# Redesigning a minibinder against bacterial peptide deformylase

Our target is bacterial peptide deformylase: MILRIRTYPDPVLRRRAVPVEGVDERIRRLLDDMLETMYAAPGIGLAAPQVGESLRVIVADVSEEKNAPLRMVNPEITWRSQTTAVAEEGCLSLPEIYGEVERPEAVEVRYLDETGAERTLRAEGLLARCLQHEIDHLDGVLFVDRLSPVRRSVLLRRYGKLRRQRTPAKV

Our starting minibinder is: NSEDEFFRFLRYLRSKGYKTYLMYRHFKAVFRLVIKDGKGRKFVYEAKKYSELLEYAKEFLASQ

Predicted complex (target, then binder):
Amino acid sequence: MILRIRTYPDPVLRRRAVPVEGVDERIRRLLDDMLETMYAAPGIGLAAPQVGESLRVIVADVSEEKNAPLRMVNPEITWRSQTTAVAEEGCLSLPEIYGEVERPEAVEVRYLDETGAERTLRAEGLLARCLQHEIDHLDGVLFVDRLSPVRRSVLLRRYGKLRRQRTPAKV
Amino acid sequence: NSEDEFFRFLRYLRSKGYKTYLMYRHFKAVFRLVIKDGKGRKFVYEAKKYSELLEYAKEFLASQ
């Protein structure tokens, strides 16, 4: 099922998401619906708060064929590289807004998969950036929060203008 | 496969002193590759497939 993507300033995007106690059929359905929603948007990552669920659940797929989905429950970054890179990020919850964000180039993530099994993944490059971006959502952090206050203000003002242009006289 | 070849080529570019950054642009539904040389020049390529970006990156290096 395609879920509704919540956009800034929806309050759900600012809440600290709660851990999942167990991976059951409801959580597996949420993971599948989030993947379908992510692919249709289109995107390479999605966090449960972006679909109105304040749970520590994310999905990602950076493959060109859209055939390597990651399903992550209660993800936790357990290691970050000391090396960082600055690269442009966008977010489905801030349509058409992009900004350059400095992040560690590589991370190690511990999580539960869709079977409830513990996994550890070492990620670098685009995938590492994507996973950090999605995990930030679980803490109520948007990528614009990692920019200077001036740049954040500029981007959010631009977003507000674009948002009004998309919904002129429509209810 | 072409995805593995692309990432191997990016590692090769980095070994030659280039900085490479890969990102996804939701609005255009494309991947964006940025290559920076040691002189501060920036080269930007966009494509839906890593195989297309690989061709651009090979052509970039050949032009150096």

Every structure and binding outcome here comes from prediction rather than measurement.

## Round 1: Y21L, A29M, F31L

For these mutations, the model expects binding to fall sharply. In the starting binder, Y21 rests on the target's A85 and A87, A29 on its P42, and F31 on its E64 and L126. The variant cannot be placed reliably, perhaps because two aromatic surfaces disappear together.

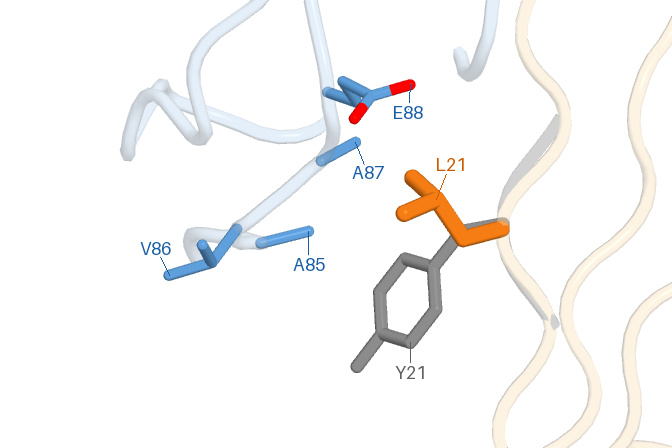
Y21L overlaid on the earlier pose near target A85 to E88, with old side chains gray, new ones orange and target residues blue. These views use one predicted model apiece and draw its polar contacts as dashes; a bond that most other predictions lack is treated as absent in the text.

## Round 2: F6L, R11K, K19R

This variant, modelled with the target, is seemingly a stronger binder and becomes the baseline. On the first helix, K11 forms a salt bridge with the target's E124, where arginine had no steady partner. L6 makes no lasting contact, and R19 only grazes target V86. Elsewhere, binder Y21 gains a hydrogen bond to target E88, and binder K36 pairs with target E100. These polar links may share the credit.

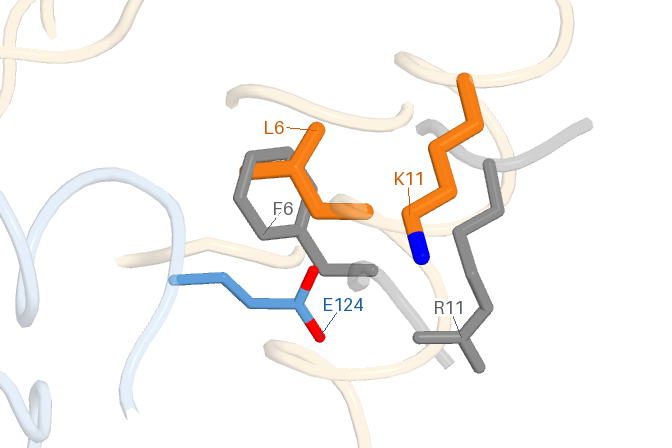
R11K and F6L, with target E124.

## Round 3: Y21M, F27I, A29E

These mutations seem to diminish predicted affinity greatly. Methionine at strand position 21 reaches the target's V86, A87 and E100, but cannot replace tyrosine's hydrogen bond to E88. Binder residue 27 shifts from target P95 to E96, and E29 presses a charge against target P42. Either lost bonding or mismatched chemistry could be responsible.

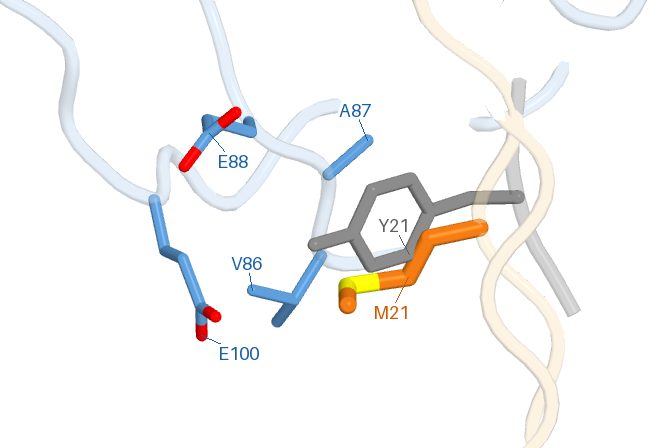
Y21M beside target V86, A87, E88 and E100.

## Round 4: E3N, M23Y, Y24R

Here the model expects a steep drop in binding and finds no dependable arrangement. In the baseline, E3 only brushes the target, while strand residue M23 lies against target E88 and Y98, and Y24 against target G43 and I44. A charged arginine plausibly suits that last, nonpolar patch poorly.

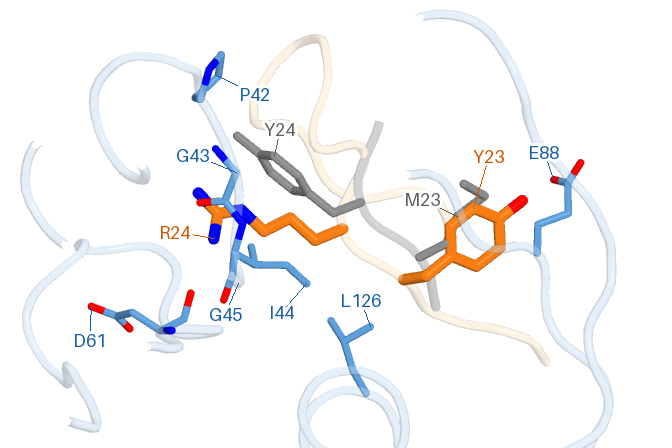
Y24R and M23Y overlaid on the earlier pose, near target G43, I44 and E88.

## Round 5: Y21F, Y24F

The modelled variant is seemingly a much weaker binder, although we remove just two hydroxyls. F24 still covers the target's G43 and I44 and adds P42. F21 keeps target A87 but loses E88, hydrogen bond included. That makes the Y21 hydroxyl the likelier loss, though the two mutations are not separated.

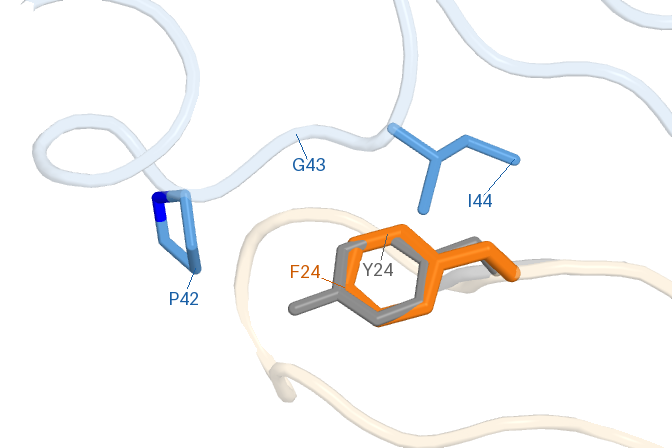
Y24F against target P42, G43 and I44.

## Round 6: S2D, M23F

This pair seems to cut predicted affinity severely, leaving no trustworthy complex. Binder S2 had hydrogen-bonded to target E64, which aspartate could repel. Meanwhile, a rigid ring replaces the flexible methionine that fits against target E88 and Y98.

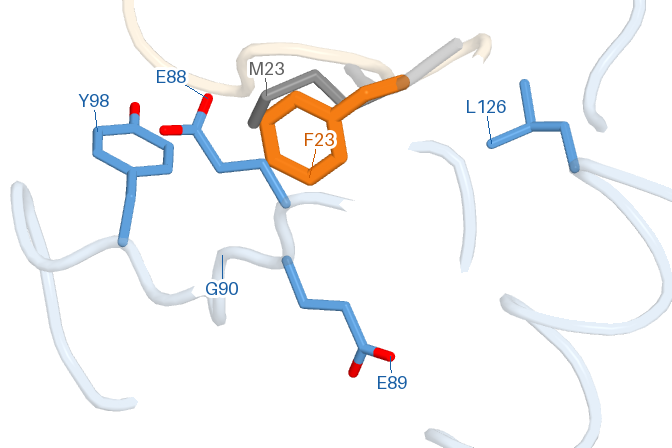
M23F near target E88, E89, G90, Y98 and L126.

## Round 7: S2H, L22F, M23R

For this trio, the model expects binding to fall a long way, and placement is again uncertain. We replace the serine bonded to target E64, enlarge a strand residue that skims target L126, and put a charge at position 23. Replacing M23 is the common thread with rounds 4 and 6.

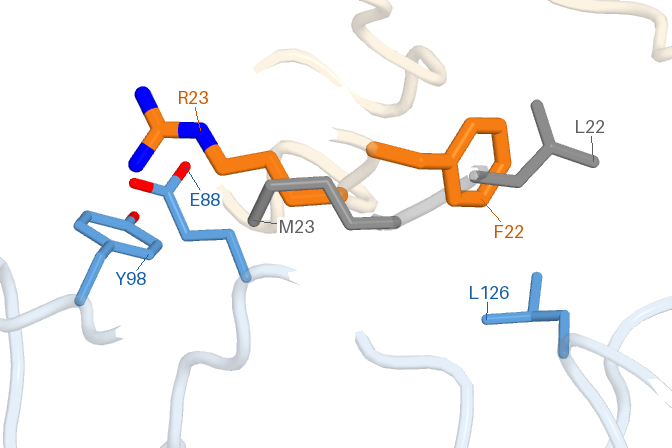
M23R and L22F near target E88, Y98 and L126.

## Round 8: E3T, F27M, S51Y

In the model, this is seemingly a far weaker binder. T3 loses a faint contact, loop residue 27 moves from target P95 to E96, and Y51, like serine, hardly meets target E64. Binder Y21 also lets go of target E88, an indirect change that may matter more.

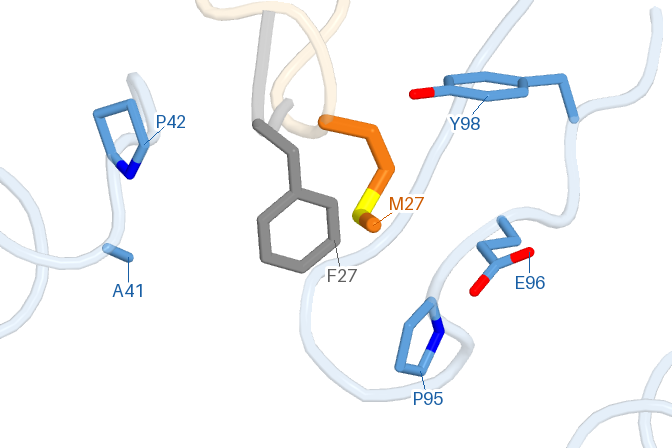
F27M near target P95, E96 and Y98.

## Round 9: H26V

H26V alone seems to diminish predicted affinity drastically. This loop histidine sits against the target's G90 and L92, whereas valine holds only L92, and binder Y21 again loses target E88. A short side chain that branches close to the backbone may seat the loop badly.

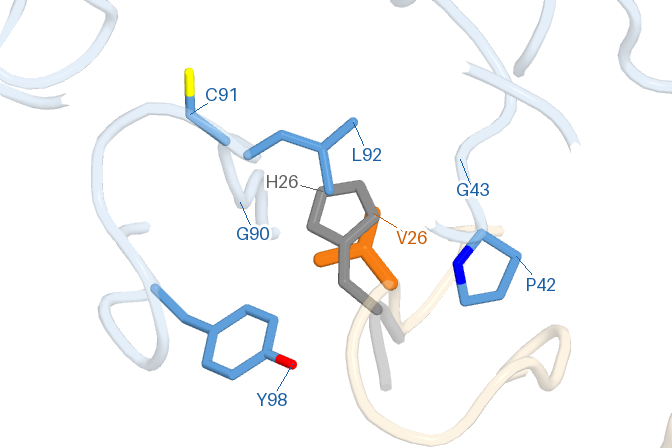
H26V near target G90, C91 and L92.

## Round 10: L22V

For L22V, the model expects binding to rise, so we carry it forward. Both side chains merely graze target L126, and binder K49 loses its salt bridge to target E65, so contacts do not explain the gain. Valine's preference for strands might steady the segment bearing Y21, M23 and Y24.

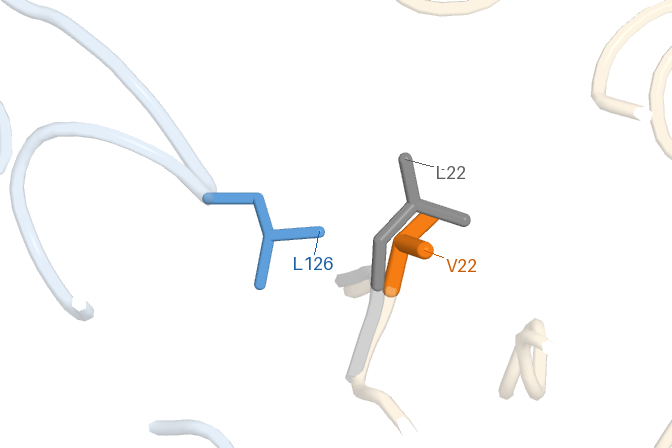
L22V beside target L126.

## Round 11: R25V, F27R

The modelled variant is seemingly a stronger binder and is our new baseline. Strand residue 25 eases away from target Y98, and loop residue 27 trades target P95 for a light touch on Y98. Binder R32 also loses its salt bridge to target E88. The contacts offer no clear reason for the improvement.

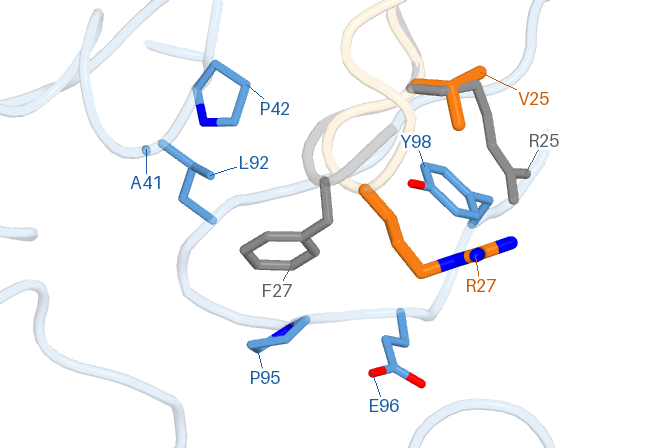
F27R and R25V near target P95, E96 and Y98.

## Round 12: F7S, Y21T, A29I

These mutations seem to lower predicted affinity heavily. S7 gives up a slight contact with target G125, while I29 leans more firmly on target P42. T21 only skims target A85 to A87 and loses the E88 hydrogen bond, probably because its hydroxyl lacks tyrosine's reach.

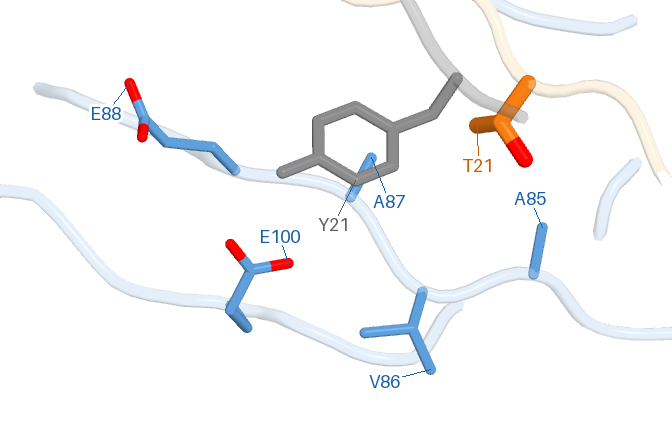
Y21T near target A85 to E88 and E100.

## Round 13: S2A, R8H

For this pair, the model expects binding to hold, and the baseline stays. Alanine drops the hydrogen bond to target E64, and helix position 8 has no steady partner either way. The S2 bond therefore looks dispensable.

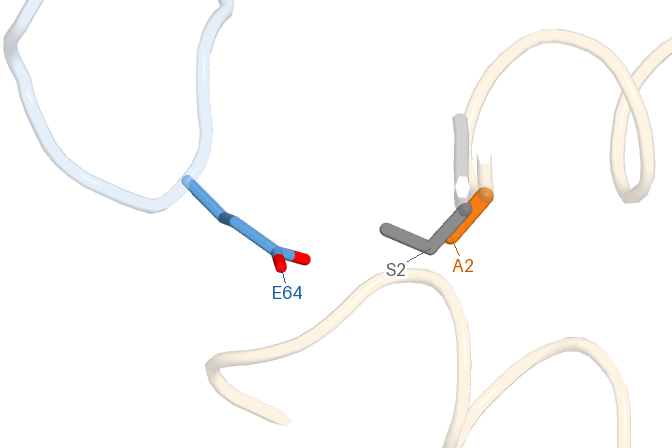
S2A beside target E64.

## Round 14: R14K, M23F, A29V

As modelled, this is seemingly a weaker binder. K14 preserves the helix's salt bridge to target E105, and V29 settles against target P42. This time F23 finds a place, against target E88, E89 and Y98, but binder H26 loses target G90. The added bulk may displace the loop.

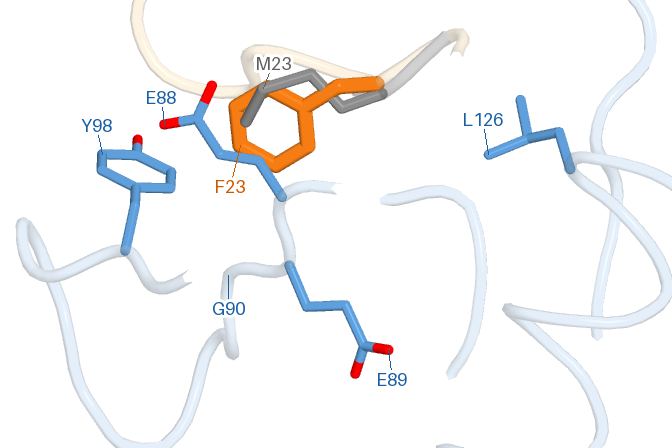
M23F with target E88, E89, G90, Y98 and L126.

## Round 15: H26N, K49M, S51Y

These mutations seem to leave predicted affinity intact, so the baseline stands. N26 loses target G90 but keeps L92 and the hydrogen bond that histidine makes to the target's P42 backbone in this baseline. M49 stays against target E64 but forfeits the salt bridge to E65, which the baseline has regained. Y51 remains marginal.

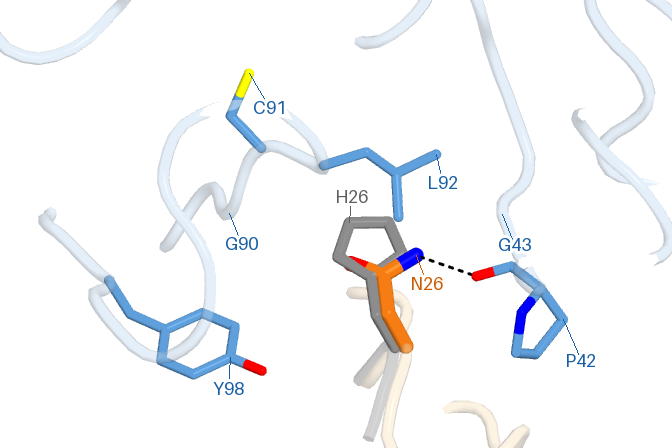
H26N near target P42, G90 and L92.

## Round 16: Y24T, K48R

The model expects binding to plunge, and cannot settle on a complex. K48R is a conservative swap in a loop that just brushes target E64. Y24T removes the ring covering target G43 and I44, making it the likelier cause.

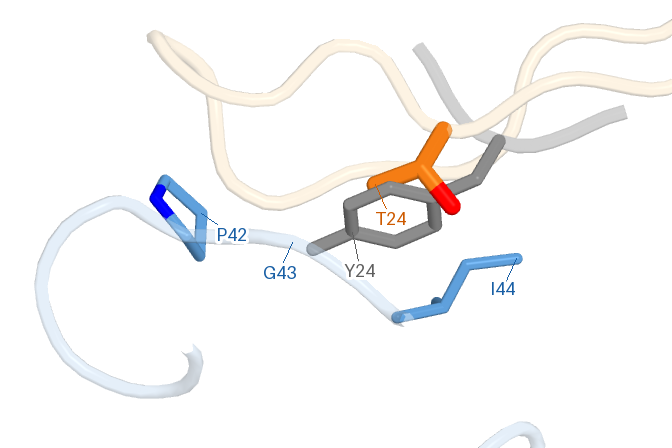
Y24T near target P42, G43 and I44.

## Round 17: F7M, H26F, S51T

The modelled variant is seemingly no different as a binder, and we keep the baseline. M7 reaches target E124, and T51 stays peripheral. F26 loses the hydrogen bond to target P42 but spreads over G43, G90 to L92 and Y98, bonding to Y98 through its backbone. Broader packing may offset the lost bond.

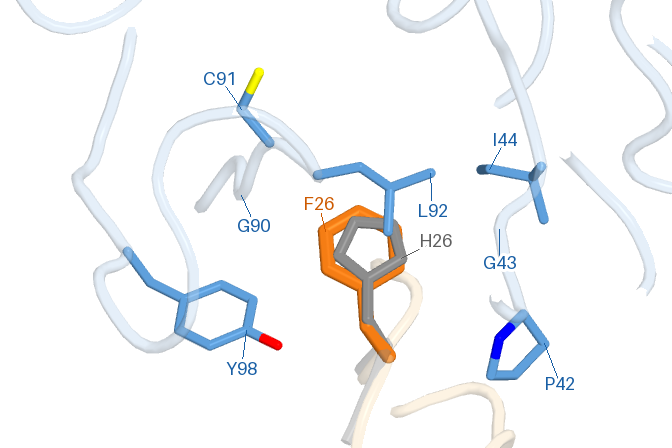
F26, introduced by H26F, with target G43, G90, C91, L92 and Y98.

## Round 18: E3D, V25L, Y50Q

This set seems to diminish predicted affinity. D3 and L25 sit more closely against the target's V62 and Y98, respectively. On the second helix, Q50 keeps the hydrogen bonds to target V62 and E64 but loses tyrosine's packing against E64, as does binder F31. Losing that aromatic cover may be the cost.

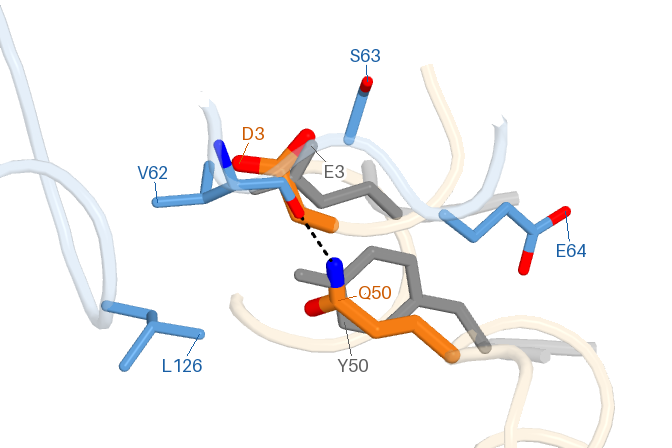
Y50Q and E3D near target V62, S63, E64 and L126.

## Round 19: E3M, L10E, K49R

For these mutations, the model expects binding to rise, and we keep them. M3 lays a hydrophobic side chain against target V62, which glutamate only brushed. Position 10 still has no steady contact. R49 forms salt bridges with both target E64 and E65, where lysine paired with E65 alone. These gains plausibly outweigh the hydrogen bonds lost by binder S2 and H26.

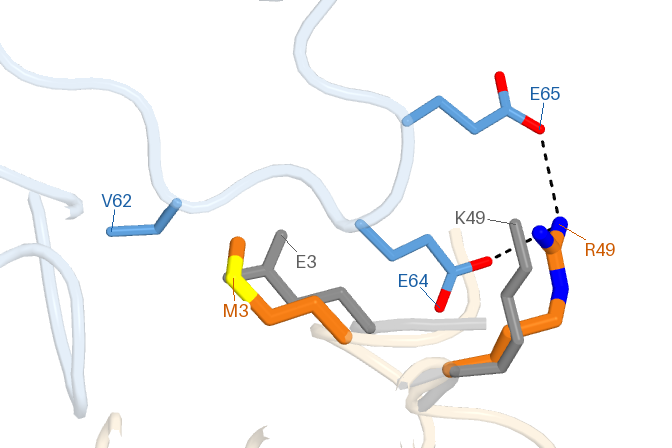
K49R and E3M with target V62, E64 and E65.

## What this target wants

Our best design carries E3M, F6L, L10E, R11K, K19R, L22V, R25V, F27R and K49R. It is predicted to bind far better than the start, with a confidently modelled interface.

Its sequence is: NSMDELFRFEKYLRSKGYRTYVMYVHRKAVFRLVIKDGKGRKFVYEAKRYSELLEYAKEFLASQ

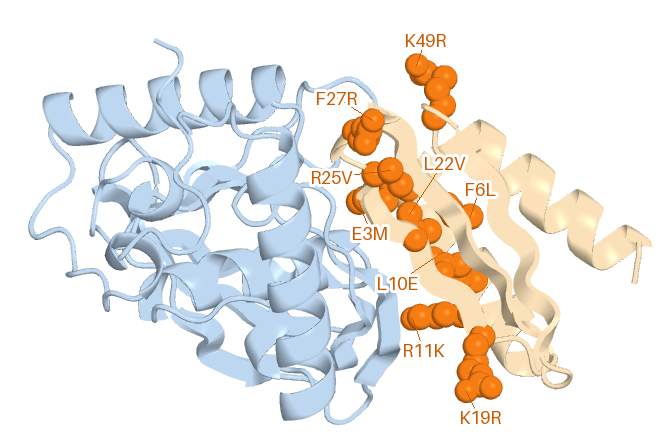
The final complex, with the target pale blue, the binder pale orange and side chains that differ from the start as orange spheres.

The predictions favor keeping the binder's first strand anchored: Y21 hydrogen-bonded to target E88, flexible M23 against target E88 and Y98, and aromatic Y24 over target G43 and I44. Every variant replacing one of these fares worse, though always alongside other mutations. Between them, position 22 prefers valine to leucine. At loop position 26, beside target G90 to L92, histidine, asparagine and phenylalanine all appear acceptable.

Around that core, the predictions favor positive side chains facing the target's glutamates: K11 with E124, R14 with E105, K36 with E100, and R49 with E64 and E65. They also favor hydrophobic M3 against target V62, and the rings of F31 and Y50 against target E64.

They argue against valine at 26, against losing the Y21 hydroxyl or the Y24 ring, and against rings or charge at 23. Extra contacts alone are no guide, since several variants gain them and are still predicted to bind more weakly.